Sequence changes in an antibody Fv against a TubC docking domain protein

The target is a TubC N-terminal docking domain-containing protein from Pseudomonadaceae, possibly one domain of it: MAAIDYLKQLGLRAQRKGSRVYVSPKARITDDVRRYVKSHRLELLAELSANDGIARKMHWQITLSGKTLCTMIGEPMTHTEALEAARFRWPDAEVQ

The starting Fv, numbered sequentially along each chain, is: VH: QVQLVQSGAEVKKPGSSVKVSCKASGYTSTGPNIHWVRQAPGQGLEWIGVILIRFGMTAYNQKFKGRATITADKSTSTAYMELSSLRSEDTAVYYCAREGRSDYDYYRYFEVWGQGTLVTVSS VL: QIQLTQSPSSLSASVGDRVTITCSASSSVSSIYWYQQKPGKAPKAWIYKTSNLVSGVPSRFSGSGSGTDYTLTISSLQPEDFATYYCQQDDEVPLTFGGGTKVEIK

Folding the sequences together gives this model.
Amino acid sequence: MAAIDYLKQLGLRAQRKGSRVYVSPKARITDDVRRYVKSHRLELLAELSANDGIARKMHWQITLSGKTLCTMIGEPMTHTEALEAARFRWPDAEVQ
Amino acid sequence: QVQLVQSGAEVKKPGSSVKVSCKASGYTSTGPNIHWVRQAPGQGLEWIGVILIRFGMTAYNQKFKGRATITADKSTSTAYMELSSLRSEDTAVYYCAREGRSDYDYYRYFEVWGQGTLVTVSS
Amino acid sequence: QIQLTQSPSSLSASVGDRVTITCSASSSVSSIYWYQQKPGKAPKAWIYKTSNLVSGVPSRFSGSGSGTDYTLTISSLQPEDFATYYCQQDDEVPLTFGGGTKVEIK
Repeated sequence: MAAIDYLKQLGLRAQRKGSRVYVSPKARITDDVRRYVKSHRLELLAELSANDGIARKMHWQITLSGKTLCTMIGEPMTHTEALEAARFRWPDAEVQ
Repeated sequence: QVQLVQSGAEVKKPGSSVKVSCKASGYTSTGPNIHWVRQAPGQGLEWIGVILIRFGMTAYNQKFKGRATITADKSTSTAYMELSSLRSEDTAVYYCAREGRSDYDYYRYFEVWGQGTLVTVSS
Repeated sequence: QIQLTQSPSSLSASVGDRVTITCSASSSVSSIYWYQQKPGKAPKAWIYKTSNLVSGVPSRFSGSGSGTDYTLTISSLQPEDFATYYCQQDDEVPLTFGGGTKVEIK
């Protein structure tokens, strides 16, 4: 069973916001649910990526002032996540 | 005070691999950017690559592409650099270095350095 | 990649002398960083963004330059200043260092 199916069976919804899993509605969140989400965080993130229709890449070309600076490599991430990471090191960077 | 403590010296045979660790103390949960730089005996400094620990993203000097792997473990505040297919010219002191902060994160330089790890590659 | 050529590769000078080290980039860079390294020690950050002294660096040190040509100057050399000095660029990956300038006291 997928980790997200456990949450659905309990009447819960999950969303991925960046690297965090957000679970709702709050009224249905028990301590067992909190432990489950904590212990299955990476599995839930992967499942939510597959379900949200947002493209993800592991390789990102970083440009600065219109010039290619480097390629950065990491776990699959969205354009928004990659842009945040690149701009952490190079504030004016773009990613593609 | 932030300190970087590296693993001890290693003697390796050609064709093998080495993995050097770099443990940070005094870190916040945001994780720093950690660079790896080496220095062959009597020579200058050579940049190997960087990991943005917060994001798990790496970039490498193309010279080491395919041989160098930089990783980190956030739970132990430890970065690692593994170099494979070692040759005698890989004999060097390997440093980890943390980027410093200037006001507003505009100026980034290697503010804190580990003590260095001597890796000797010989038959 | 951007090559940095330092001049001279080594020098000997007397206490009290004015010492100038140059760093020449193969293409224009926005700024240069300088590091001091003493034998058997890790490098220390010394000057950042061309002209800004890292906290604790004596005021006898200064940095200047633009484009491809940068300098580190010691206005009155002291015995504790003998070391090797490296310039570094952060405009392109790979980050690169100059070959170093070894400063020795006569």

All structures and effects on binding described here are computational predictions, not measurements.

1. If VH G31->S is introduced, the predicted verdict for binding is no real change. In CDR-H1, the glycine only grazes target F88, and the serine finds no lasting contact. VH R108 also stops packing against target R89, at no apparent cost. The starting design remains the parent sequence, the best design so far and the one on which the next variant is built.

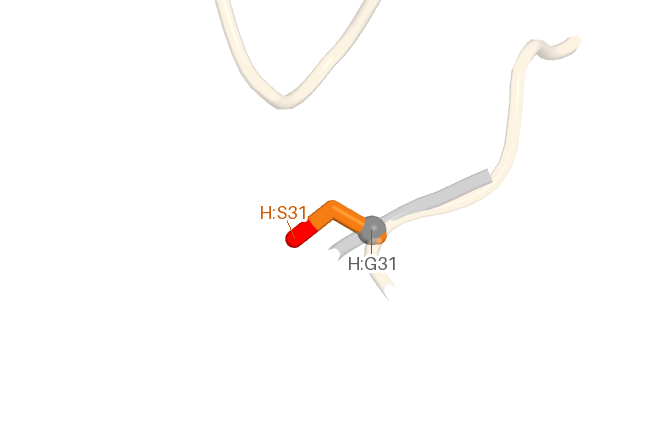
VH G31->S, with the old side chain in gray and the new in orange; target residues are blue in close-ups, but none is near enough to appear here. These views use one predicted model apiece and draw its polar contacts as dashes; a bond that most other predictions lack is treated as absent in the text.

2. The VH G56->T variant is expected to bind about as well as the parent sequence. This CDR-H2 glycine lies at the edge of the interface, brushing target I73 and G74. The variant cannot be placed reliably on the target, so what the threonine does is unclear. The glycine is kept.

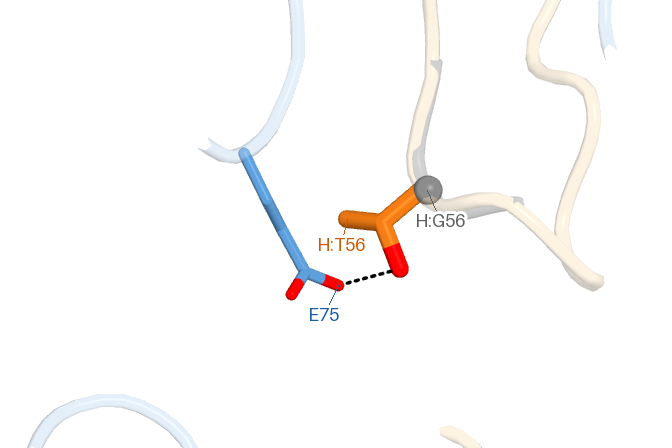
VH G56->T, shown with target E75.

3. If VH L52->Y, VH M57->Y and VL D90->N are made together, binding is predicted to be poorer. In CDR-H2 of the parent sequence, VH L52 rests against target M72 and R89, and VH M57 against target M72 and M77. In CDR-L3, VL D90 forms a salt bridge with target R89. The variant has no dependable pose. The tyrosines may crowd the interface, and asparagine lacks the charge for a salt bridge, but no single change can be blamed. None is retained.

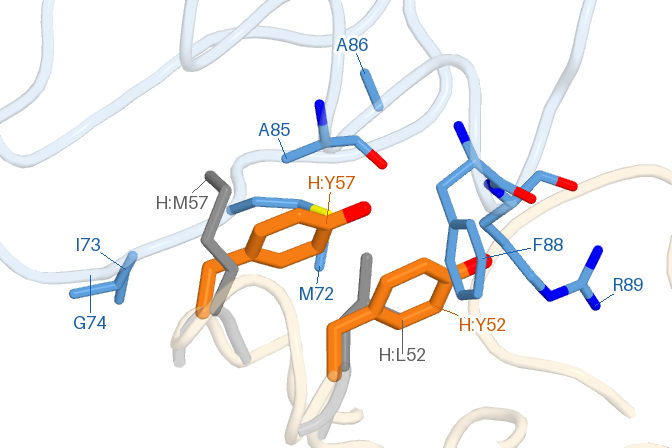
VH M57->Y and L52->Y, laid onto the earlier design's pose, with target residues including M72, I73, F88 and R89.

4. The combination of VH I34->L, R54->K and M57->V is a predicted gain for binding. VH position 34, in CDR-H1, has no stable target contact before or after. In CDR-H2, VH R54 forms a salt bridge with target E84, whereas the lysine lies against target F88. The smaller VH V57 keeps the methionine's contacts with target M72 and M77, while VH L52 and A59 lose theirs with target M72. That salt bridge thus appears dispensable, although this variant cannot show which change helps. All three enter the parent sequence.

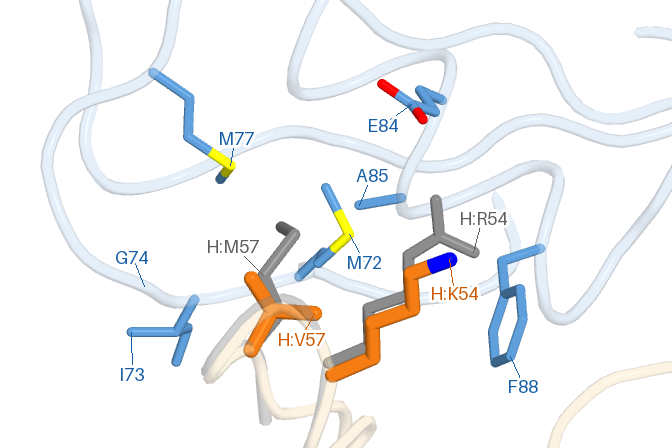
VH M57->V and R54->K, with target residues including M72, M77, E84 and F88.

5. Once VH T58->F is in the sequence, predicted affinity is lower. The backbone of this CDR-H2 residue hydrogen-bonds to the backbone of I73, in a target strand. Phenylalanine preserves the bond and adds packing against the same isoleucine, and VH V57 now reaches target G74. These added contacts do not explain the loss, and the threonine stays.

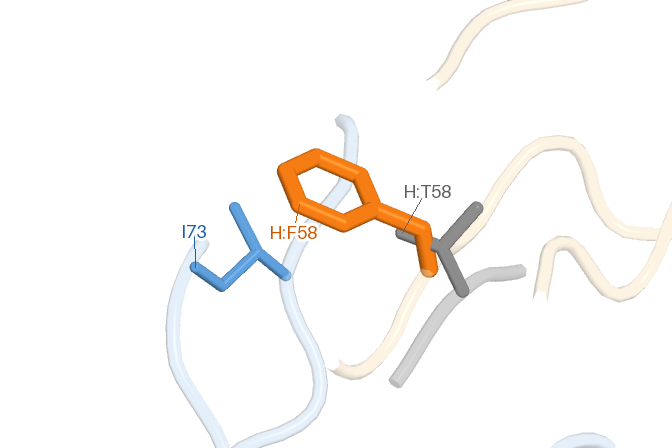
VH T58->F, shown with target I73.

6. The VH T58->H substitution is predicted to reduce affinity for the target. Like phenylalanine, histidine keeps the backbone hydrogen bond and leans on target I73. A polar ring and a nonpolar ring both fall short of threonine, which suggests that ring polarity is not the deciding factor. The change is discarded.

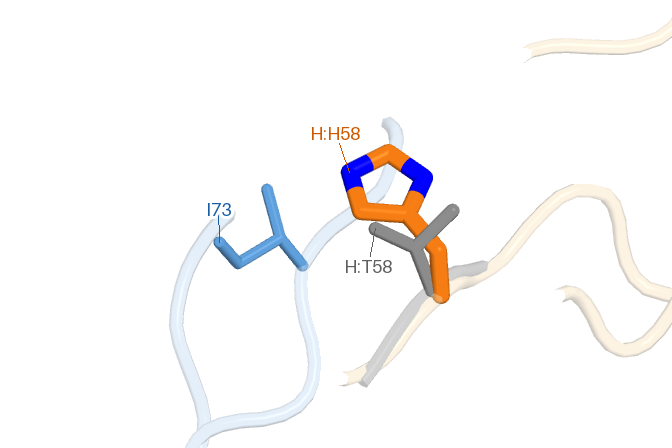
VH T58->H, shown with target I73.

7. If VL D90->L is introduced, the computed verdict for binding is severe impairment. The aspartate pairs with the positive charge of target R89. Leucine is similarly branched but offers neither charge nor side-chain hydrogen bonds, and the variant yields no trustworthy pose. Because this change is made alone, it points to the salt bridge as an important anchor. VL D90 is kept.

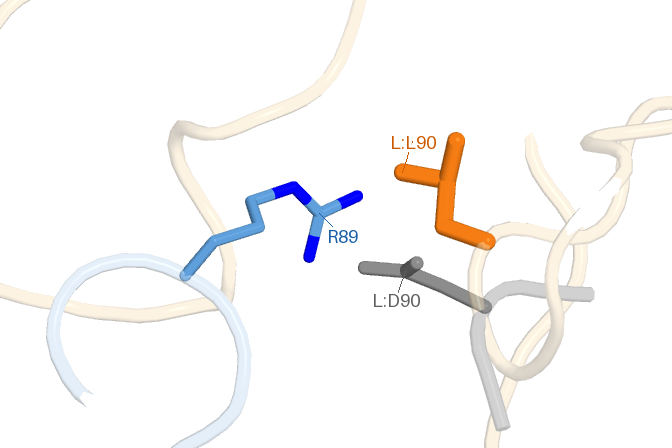
VL D90->L, shown with target R89.

8. The VH T58->W variant is expected to bind about as tightly as the parent sequence. Tryptophan retains the backbone hydrogen bond and packs against target I73, just as phenylalanine and histidine do. Since the largest ring is tolerated, bulk alone cannot account for their losses, and the contacts do not distinguish the three. With no gain from any of them, the threonine remains.

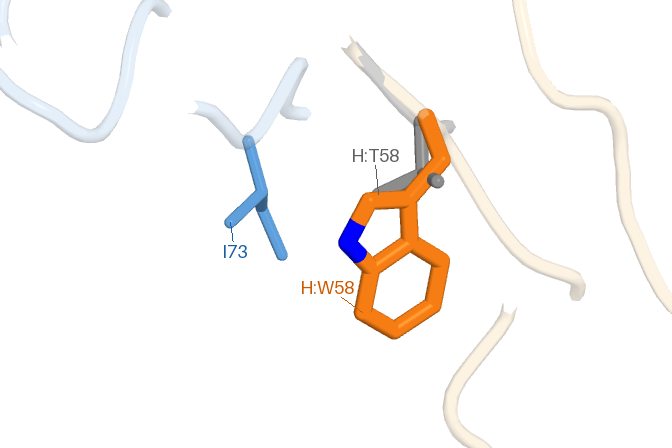
VH T58->W, shown with target I73.

9. If VH L52->Q is made, binding is predicted to be much poorer. In the parent sequence, this leucine lies against target R89; with glutamine, the arrangement of the complex becomes uncertain. Arginine has a hydrocarbon stem as well as a charged tip, and a compact nonpolar neighbor may suit it best. That reading also fits the earlier variant containing tyrosine here. The leucine stays.

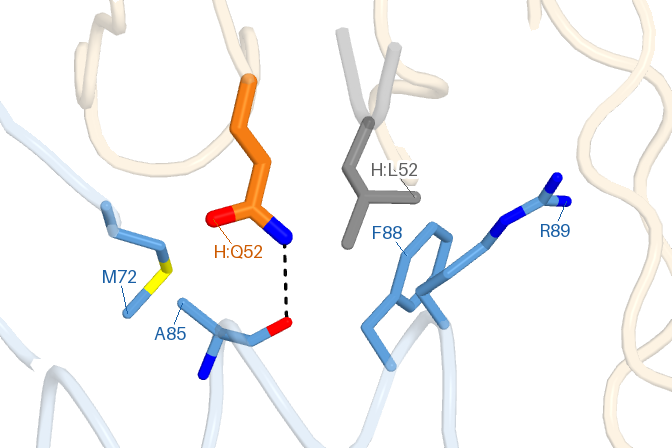
VH L52->Q, shown with target M72, A85, F88 and R89.

10. VL L95->R is a predicted loss for binding. The CDR-L3 leucine makes only glancing contact with target R89, and its replacement puts a positive charge close to that arginine. Repulsion is a plausible cause, perhaps along with competition for the binder's nearby acidic side chains. The parent sequence is unchanged.

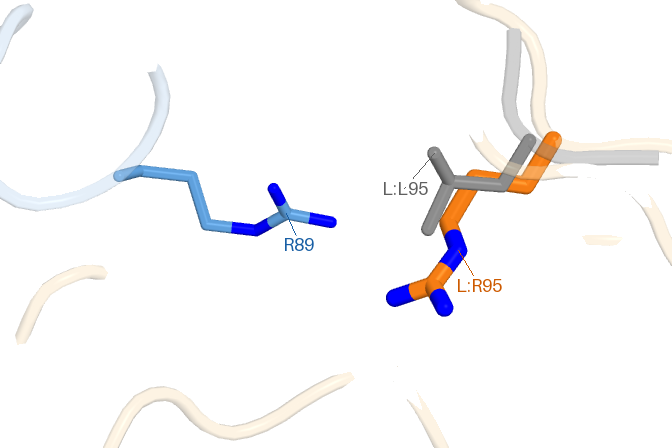
VL L95->R, shown with target R89.

11. Once VH G56->M is in the sequence, predicted affinity is much higher. Glycine skims target I73 and G74, and methionine does little more, extending that light contact to target E75. Such slight contacts do not explain so large a gain. Replacing a flexible glycine might steady CDR-H2, but threonine brings no benefit here, so something more particular to methionine would have to be involved. VH M56 joins the parent sequence.

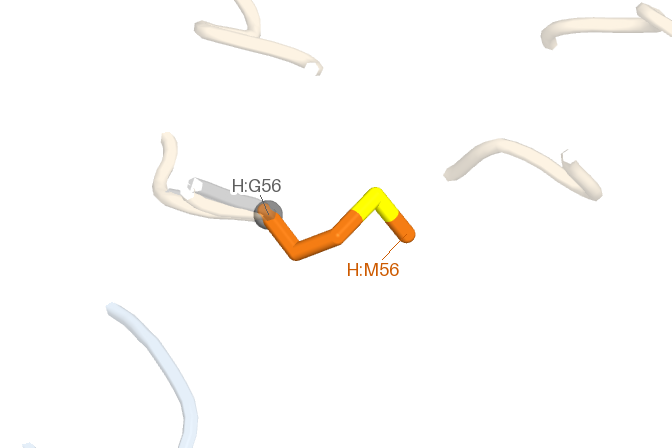
VH G56->M, with no target residue near enough to be drawn.

12. Together, the VH V57->M, T58->A and R108->Y substitutions sharply reduce predicted affinity. VH M57 reaches target W60 as well as M72 and M77, and VH L52 and A59 regain contact with target M72. VH A58 keeps the backbone pairing with target I73 but loses the threonine's additional hydrogen bond to that backbone. In CDR-H3, VH Y108 removes a positive charge near target R89, packs against that residue and hydrogen-bonds to the backbone of target F88. Much of this looks favorable. The lost hydrogen bond may matter, but the effects cannot be separated, and all three changes are dropped.

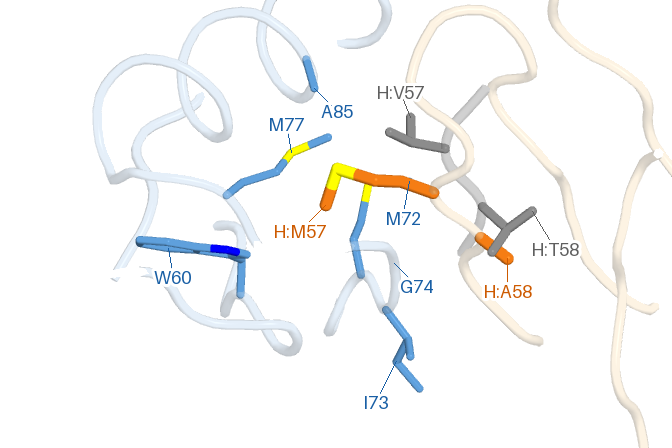
VH V57->M and T58->A, with target residues including W60, M72, I73 and M77.

13. If VH V57->M is introduced alone, the predicted verdict for binding is impairment. Methionine touches target I73 in addition to M72 and M77, and VH L52 again meets target M72. Despite the wider contact, the shorter, more rigid valine seems to fit better, and it is kept. This suggests that valine contributes to the gain in variant 4. The loss is also smaller than in variant 12, implying that the other changes there add a cost.

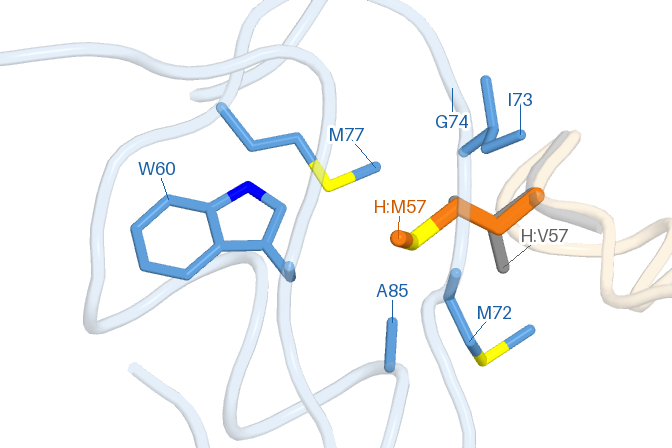
VH V57->M, with target residues including W60, M72, I73 and M77.

14. The VH S102->Y variant is expected to bind roughly as well as the parent sequence. Neither serine nor tyrosine at this CDR-H3 position makes a persistent contact with the target, so the added ring probably has nothing to engage. The serine is retained.

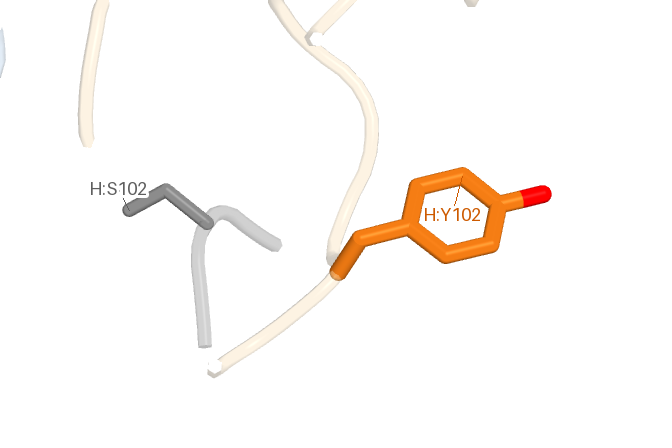
VH S102->Y, with the old binder laid onto the new pose and no target residue close enough to show.

15. If VH F55->Y, VH R108->S and VL D91->E are made, binding is predicted to be far poorer. In CDR-H2, VH Y55 preserves the phenylalanine's packing against target E84, A85 and F88 and adds a hydrogen bond to that glutamate. VH S108 removes the like charge beside target R89 but scarcely reaches it. In CDR-L3, VL E91 loses the aspartate's faint contacts with target L64 and L69. Both variants that replace VH R108 fare badly, hinting that it is useful despite its charge, but neither isolates it. The changes are not carried forward.

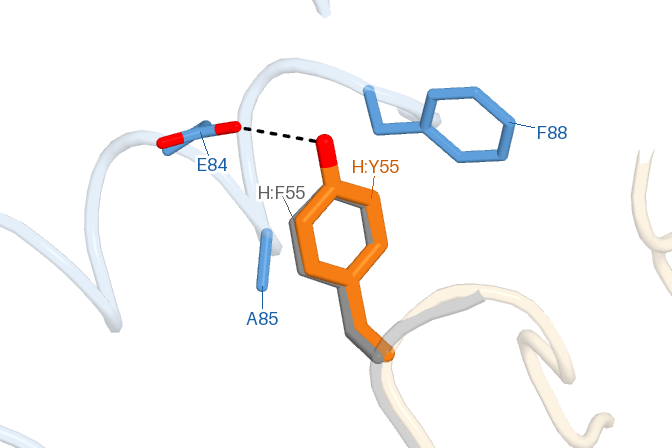
VH F55->Y, shown with target E84, A85 and F88.

16. VL E92->D is a computed gain for binding. The CDR-L3 glutamate only brushes target L69, whereas aspartate forms a salt bridge with K67, in a target strand. The charge is the same and the side chain is one methylene shorter, so the benefit probably comes from better placement of the carboxylate. VL D92 becomes part of the parent sequence.

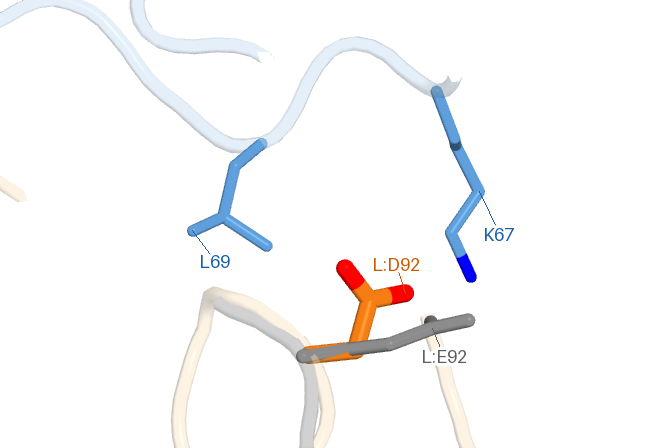
VL E92->D, shown with target K67 and L69.

17. Once VH E99->W is in the sequence, modelled affinity is much lower. This CDR-H3 glutamate both packs against target R89 and forms a salt bridge with it, and tryptophan keeps only the packing. VH R108 also loses contact with target R89, while VH V57 gains contact with target I73. As with VL D90, a hydrophobic side chain appears to be a poor substitute for an acidic partner to this arginine. The glutamate stays.

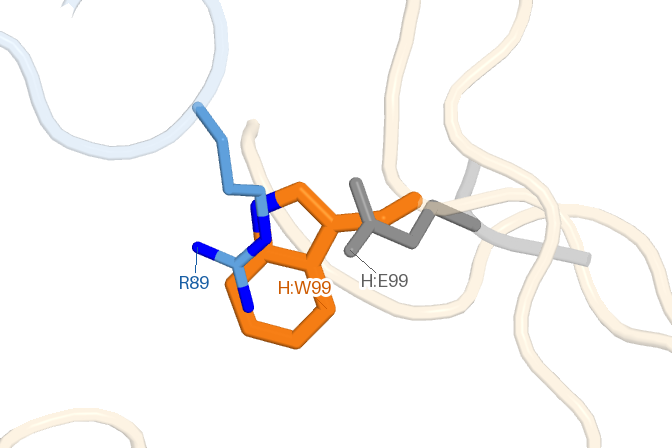
VH E99->W, shown with target R89.

The best design overall is variant 16, which carries VH I34->L, R54->K, G56->M and M57->V together with VL E92->D. It is predicted to bind far better than the starting design, and its interface is modelled with confidence.

Its sequence is: VH: QVQLVQSGAEVKKPGSSVKVSCKASGYTSTGPNLHWVRQAPGQGLEWIGVILIKFMVTAYNQKFKGRATITADKSTSTAYMELSSLRSEDTAVYYCAREGRSDYDYYRYFEVWGQGTLVTVSS VL: QIQLTQSPSSLSASVGDRVTITCSASSSVSSIYWYQQKPGKAPKAWIYKTSNLVSGVPSRFSGSGSGTDYTLTISSLQPEDFATYYCQQDDDVPLTFGGGTKVEIK

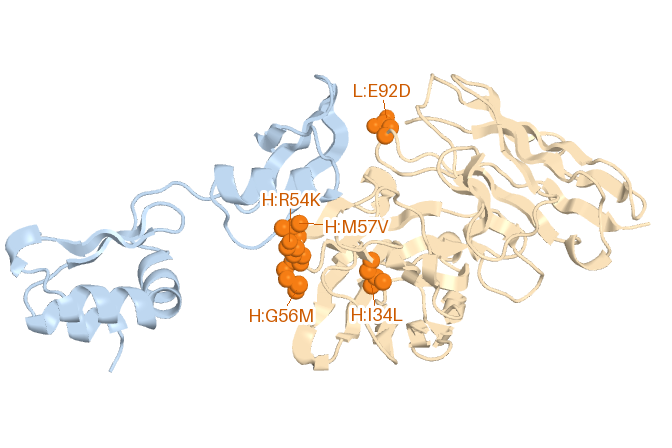
The whole final complex, with the target in pale blue, the binder in pale orange and the side chains that differ from the start as orange spheres.

The predictions favor a binder that surrounds target R89 with acidic side chains at VH 99 and VL 90 and a compact nonpolar one, leucine, at VH 52. Each single replacement tried at these positions causes a large predicted loss. On the same helical surface, the aromatic VH F55 covers target E84, A85 and F88, with VH N33 and K54 also resting against target F88. VH R108 contacts target F88 and R89 and seems worth keeping, although the evidence comes only from combined changes.

Along the target's strands and adjoining loops, the predictions favor a small branched valine at VH 57 against target M72 and M77, and threonine at VH 58 hydrogen-bonded to the backbone of target I73. Framework residue VH Y60 also meets target I73, and VL V93 supplies nonpolar contact with target L69, C70 and W90. At the edges, they favor aspartate at VL 92 to pair with target K67, and methionine at VH 56, for reasons the contacts leave open.

The predictions argue against removing the acidic partners of target R89, placing a positive charge at VL 95, or making VH 52 polar. They also give no reason to enlarge VH 57 or 58, where the extra contact in the variants tried leaves predicted binding the same or weaker.